Biochemist: The target is salmolysin, a bacterial protein, and the binder is a 64-residue minibinder.

Target: MLNEKFDRYSFILDQTAKKVKQFAQSSFAEQGFDVTVDQWSVLKTLYETDELSQKELARRCGKDQPTLTRIVDLLLKKGLAERVVSESDRRTLYLHLTPVGKQKVESLSPIVTQIRMKAWEQLTEEDFAHFTRILSKIYNNLNV

Starting binder: DLSKLSPEERRRLRRELYRAIAEAGSDAEYYRAQFRLFKLTGSFGNDEELRAHVARYEARRAAQ

A model of the two together, with the target as the first chain:
């Protein structure tokens, strides 16, 4: 006999993830940000890693190549990112943030952090430890 | 208050927390460092650098 709680966990997990993203999207709009949540994800990844090939950036962001290309093109048009030729491989174009792009990430990061922390109101360090352990175990049990 | 840190202070603290995660001596220290990193960044465990530090800790714990 299947456990009803076990059957419902995938529904709850999916709906919770969607709600977290929907809340972030709405909060970005309310704050007047000129970047979407997906564009932010790309900016932050480049900020944290300094420079990446487009292929590697797509992998780290969990986005397919066409989706990432569209986002990158928008960031280039906004002057937030630029392409550079790799010194070690002249056939590879790498992406990095412009000074304006770095400044944008740094100015928005505290606000984005507050938005993401909303879901964690009244949750404790112990809750975080259990949550992180369980999610990591589930994630690592699966190969895709 | 983490919201008041300068960008340079935030980058330094982030690097310190990555190190603390990889070098944690117990699960309690490990999750405490991760929670502090989550509060600093608003990011939950997705960046490649964080995964590398997590993997180092997990490998050490598995060897015990």
């Amino acid at each position: 006999m299947l456990n009803e709680k076990f059957d419902r966990y995938s529904f709850i997990l999916d709906q919770t993830a969607k709600k977290v993203k929907q809340f972030a999207q709405s909060s970005f709009a309310e704050q007047g940000f000129d970047v979407t949540v997906d564009q932010w994800s790309v900016l932050k990844t480049l900020y944290e890693t300094d420079e990446l090939s487009q292929k590697e950036l797509a992998r780290r962001c969990g986005k397919d190549q066409p989706t990432l290309t569209r986002i990158v093109d928008l960031l280039l048009k906004k002057g937030l990112a630029e392409r550079v030729v790799s010194e070690s491989d002249r056939r590879t174009l790498y992406l990095h943030l412009t000074p304006v792009g770095k400044q944008k990430v740094e100015s928005l990061s505290p606000i984005v952090t507050q938005i993401r922390m909303k879901a964690w109101e009244q949750l404790t360090e112990e809750d975080f430890a259990h949550f992180t352990r369980i999610l990591s175990k589930i994630y690592n049990n699966l190969n895709v | 208050d983490l919201s008041k840190l300068s960008p340079e202070e935030r980058r330094r603290l982030r690097r310190e927390l990555y190190r603390a995660i990889a070098e944690a001596g117990s699960d309690a220290e490990y999750y405490r460092a991760q929670f502090r990193l989550f509060k600093l960044t608003g990011s939950f465990g997705n960046d490649e650098e964080l995964r590398a530090h997590v993997a180092r800790y997990e490998a050490r714990r598995a060897a015990q």

Where does it sit?

Structural biologist: On a mostly helical surface, where target M117, W120 and F128 form a hydrophobic patch flanked by charged residues. All structures and outcomes here are model predictions, untested by experiment.

Biochemist: What happens with binder mutations F35W, in helix 2, and D47S and E48Y, in helix 3?

Structural biologist: Predicted affinity is higher, making this the current lead. The larger W35 keeps target E125 and F128 and also reaches W120 and T124. S47 removes a negative charge near target E48, while Y48 trades a salt bridge to target R59 for a hydrogen bond. Any of these could contribute.

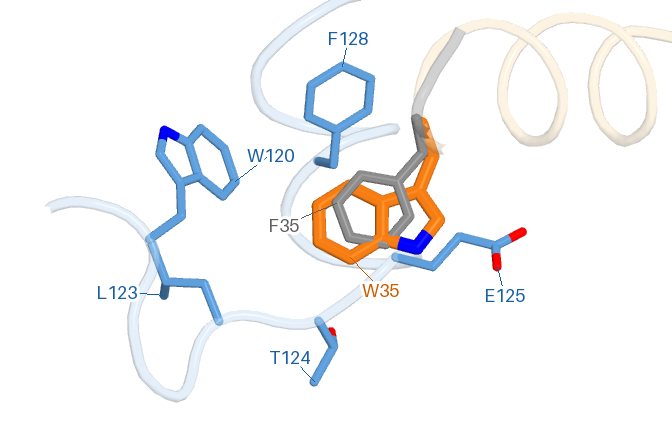
F35W beside target W120, E125 and F128, with the old side chain gray, the new orange and target residues blue. In every panel, a dashed line is a polar contact in that particular model; some don't hold up in repeat predictions, and the text doesn't count them.

Biochemist: Next, R32F and F38M in helix 2, with S43H in the following loop?

Structural biologist: This mutant scores far below the current lead and cannot be placed reliably. It gives up R32's salt bridge to target E125, F38's ring in the hydrophobic patch and the serine that hydrogen-bonds to target K44.

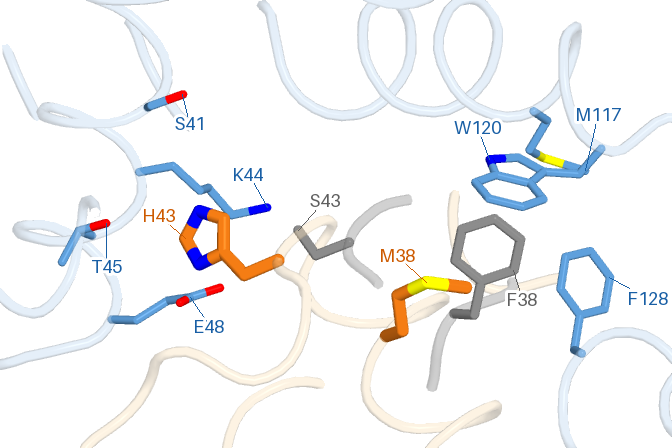
F38M and S43H near target K44, M117, W120 and F128.

Biochemist: And L40A in helix 2, with R51M in helix 3?

Structural biologist: It is predicted to bind worse. M51 settles against target S136 and Y139, but position 40 loses its backbone hydrogen bond to target T113, and the binder's loop residue F44 leaves target T132.

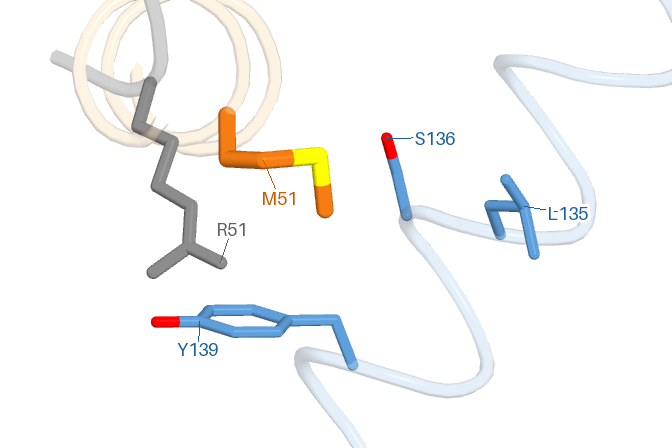
R51M near target S136 and Y139, with the old binder laid onto the new pose.

Biochemist: How about R11A, F38I and E58L, one in each helix?

Structural biologist: Predicted affinity is much lower, and the pose is uncertain. Alanine cannot reproduce R11's bonds to target Y47 and E106, and branched isoleucine may fit the patch less well than a flat ring. E58 was only marginally involved.

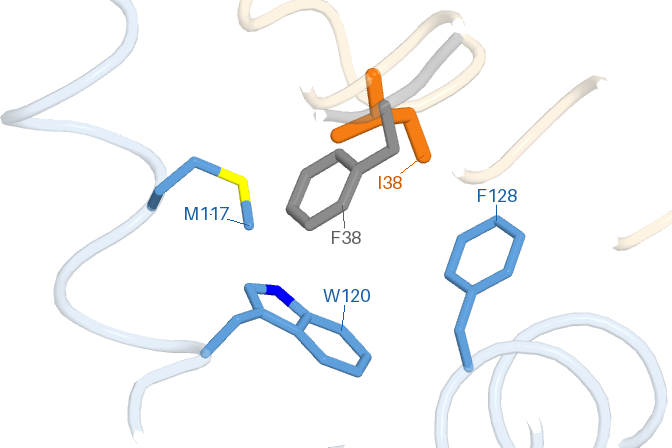
F38I with target M117, W120 and F128.

Biochemist: What of Q34N in helix 2, S43T in the loop and E49T in helix 3?

Structural biologist: The mutant scores below the current lead. The shorter N34 hardly reaches target F128, and T43 loses the hydrogen bond to target K44. Those losses seem to outweigh T49 relieving repulsion with target E48.

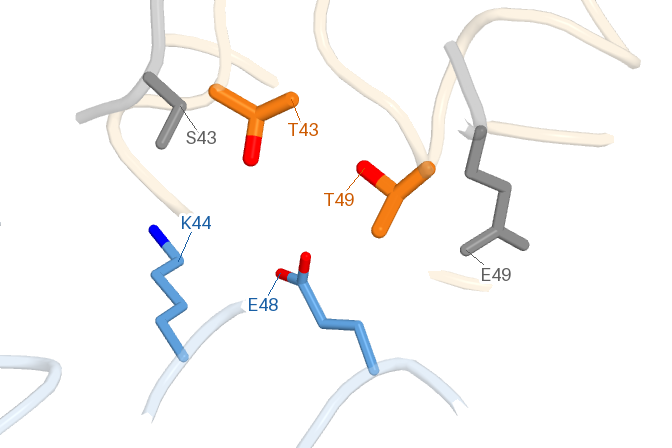
E49T and S43T beside target K44 and E48.

Biochemist: Suppose we combine R11S, W35F and F38D?

Structural biologist: That is predicted to bind far worse, with no dependable placement. Burying aspartate in the hydrophobic patch should be costly, though the mutant also shrinks the ring at 35 and drops R11's salt bridge.

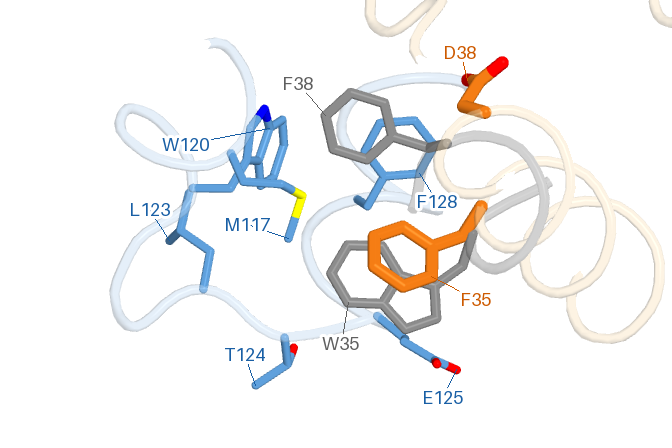
W35F and F38D near target M117, W120 and F128.

Biochemist: R14K in helix 1, with Y31D and L40Y in helix 2?

Structural biologist: Predicted affinity is lower, despite new salt bridges from K14 to target E48 and D31 to target R133. Position 31 loses target T132, position 40 its backbone hydrogen bond, and binder Q34 its contact with target F128. Exposed charge pairs may be poor compensation.

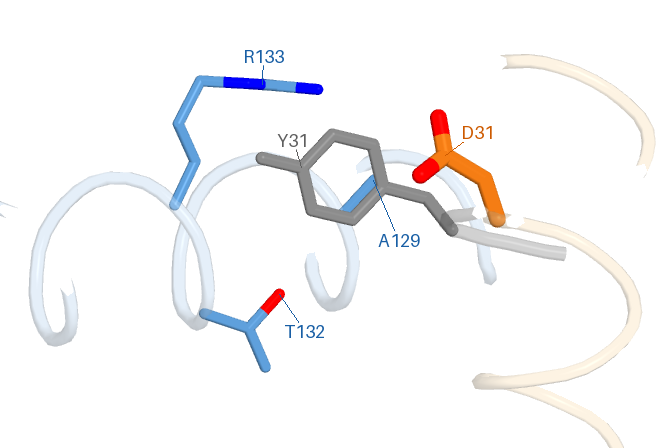
Y31D with target A129, T132 and R133.

Biochemist: What about L40N with the loop mutation G42Y?

Structural biologist: It scores below the current lead. The binder shifts, N40 lets go of target T113, and F44 leaves target T132. Y42 only grazes target K44 and R116, so its bulk appears to buy little.

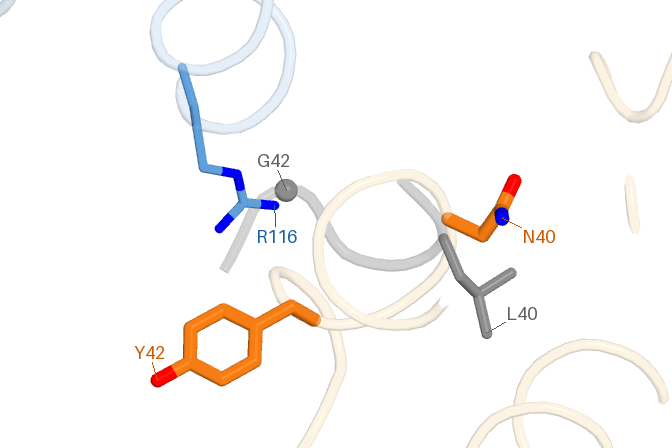
G42Y and L40N near target R116, with the old binder laid onto the new pose.

Biochemist: And glutamates in helices 2 and 3, W35E and Y48E?

Structural biologist: Predicted affinity is far lower, and the model finds no trustworthy pose. Y48E restores a residue that paired with target R59 at the start, so I suspect W35E, which replaces a large ring with negative charge beside target E125.

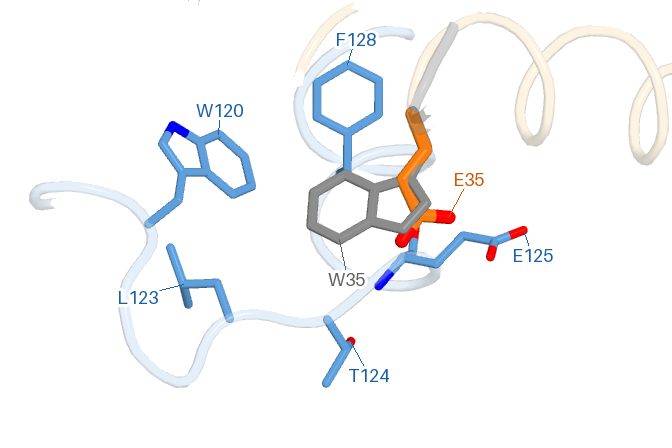
W35E near target W120, E125 and F128, with the mutant laid onto the earlier design's pose.

Biochemist: How do R11N, S47Q and Y48E fare?

Structural biologist: This mutant is predicted to bind better and becomes the current lead. N11 loses the salt bridge to target E106 but still hydrogen-bonds to target Y47. Binder E48 regains its salt bridge with target R59, and Q47 makes no lasting contact. Binder R51 also gains target S136, Y139 and N140. No single mutation can take the credit.

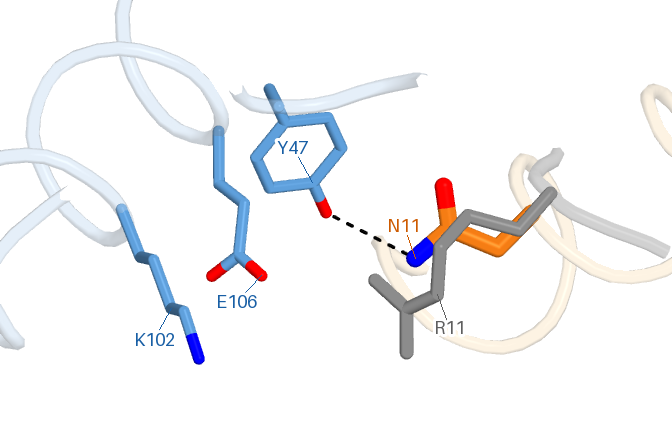
R11N with target Y47, K102 and E106.

Biochemist: Then R14N, L40F and R51F, across the helices?

Structural biologist: The result is a lower predicted affinity. N14 no longer reaches target E48, and F40, like the leucine, only brushes target T113. F51 keeps target S136 and Y139 but loses the backbone hydrogen bond to N140. Binder T41 also loses its bond to target K44.

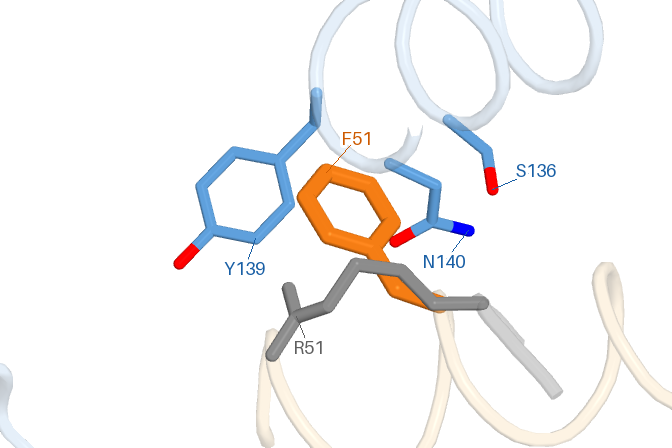
R51F beside target S136, Y139 and N140.

Biochemist: What do L50I and Y57F do in helix 3?

Structural biologist: The pair scores above the current lead and replaces it. The contacts do not explain why: I50 touches target T132 more lightly than leucine did, and F57 gives up the tyrosine's contact with target R133.

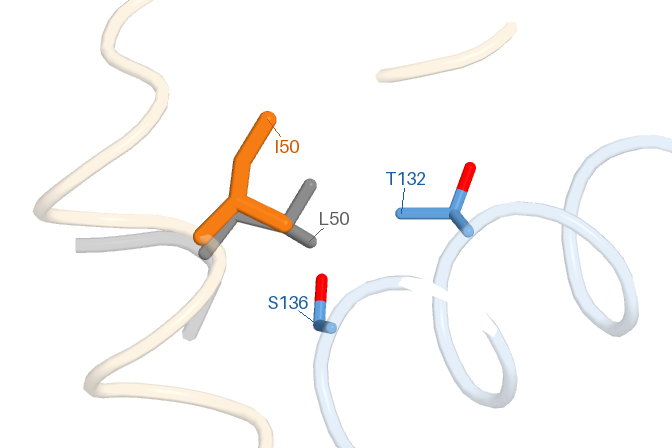
L50I near target T132 and S136.

Biochemist: And returning to the starting residues with N11R, W35F and I50L?

Structural biologist: It is predicted to bind much worse. R11 recovers target E106 but loses Y47, and the smaller F35 no longer reaches target W120. L50 rests on target T132 again, while binder Y31 leaves it. This suggests that at least one of the replaced residues matters.

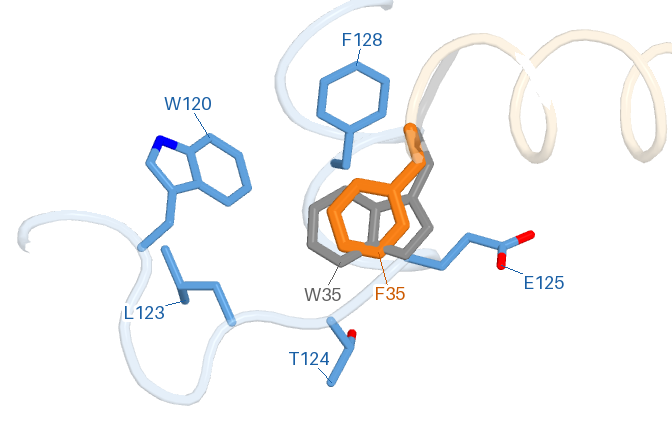
W35F with target W120, T124, E125 and F128.

Biochemist: What about E48D and V54I in helix 3?

Structural biologist: They score far below the current lead. D48 pairs with target R59 and R60 but sits near the like-charged E56. I54 moves from target R133, S136 and K137 to Y139, and binder R51 loses its hold on target S136, Y139 and N140. These conservative swaps apparently displace the helix.

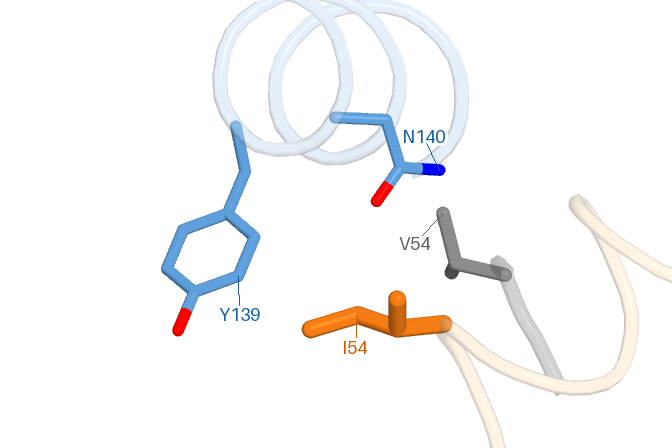
V54I near target Y139 and N140, with the old binder laid onto the new pose.

Biochemist: In helix 2, Y31N, R32Q and F38L?

Structural biologist: Predicted affinity is much lower. N31 loses target T132, and neutral Q32 cannot form the salt bridge to target E125. L38 keeps the phenylalanine's partners, though it may fill the patch less fully, and binder F44 loses target F131.

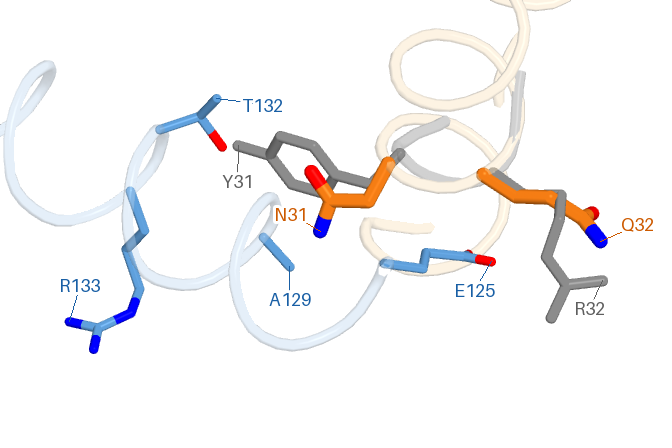
Y31N and R32Q with target E125, A129, T132 and R133.

Biochemist: And R10E in helix 1, with R32S and F38L?

Structural biologist: This one is predicted to bind far worse. Position 10 is peripheral before and after, and L38 still meets the patch. S32 offers target E125 only a hydrogen bond, probably a weak substitute for the salt bridge, while binder R61 approaches the like-charged target R133.

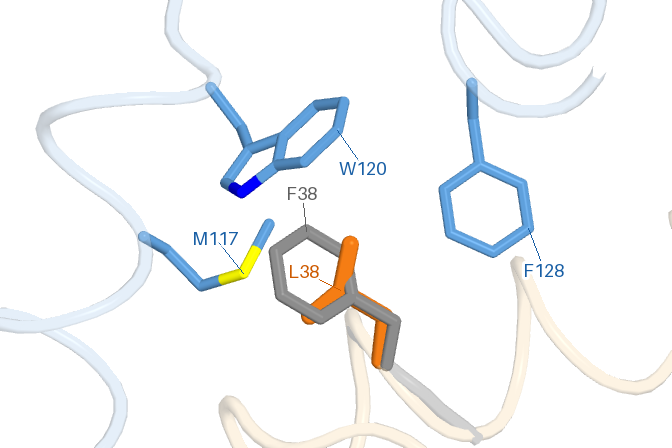
F38L against target M117, W120 and F128.

Biochemist: What about P7G in helix 1 and A55G in helix 3?

Structural biologist: The mutant scores below the current lead. G7 loses proline's snug contact with target E106, while position 55 still just skims target N140. Glycine's flexibility may also loosen the helices.

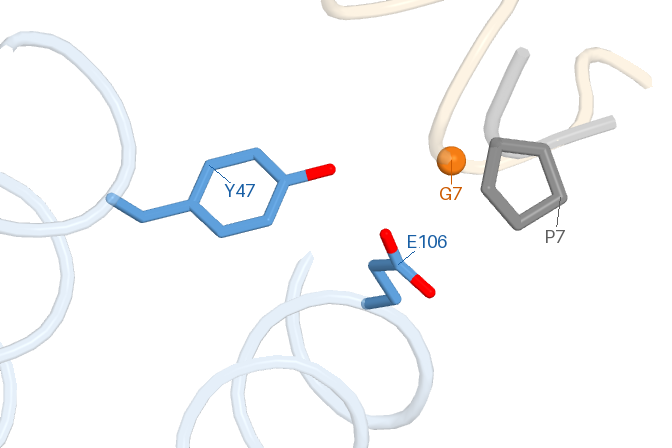
P7G near target Y47 and E106.

Biochemist: Which design is best overall, and what does this target want?

Structural biologist: The current lead, carrying R11N, F35W, D47Q, L50I and Y57F, scores far above the start, with a confidently predicted interface.

Final binder: DLSKLSPEERNRLRRELYRAIAEAGSDAEYYRAQWRLFKLTGSFGNQEEIRAHVARFEARRAAQ

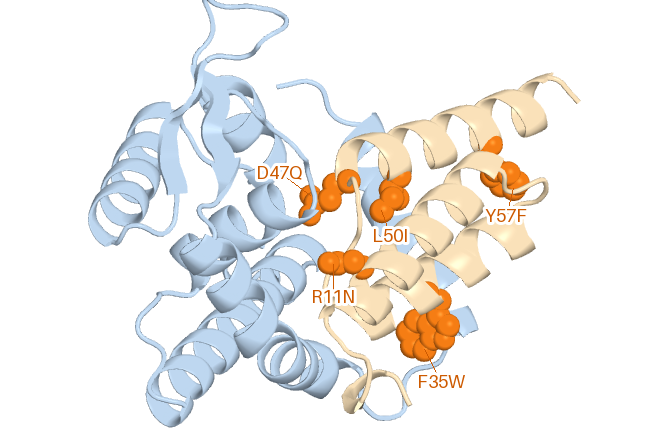
The final complex, with the target pale blue, the binder pale orange and side chains differing from the start as orange spheres.

Structural biologist: The predictions favor aromatic binder residues around target F128: W35 and F38 both reach target W120, with F44 alongside and Y31 against target A129 and T132. Around these, they favor R32 and E48 pairing with target E125 and R59, and N11 and S43 hydrogen-bonding to target Y47 and K44. Binder T41 adds backbone hydrogen bonds, while R51 and a compact V54 rest near target S136.

They disfavor acidic or smaller side chains at 35 and 38, losing the positive charge at 32, and glycines in the helices. Every mutant combines mutations, so these preferences are inferences, and an added salt bridge does not guarantee higher predicted affinity.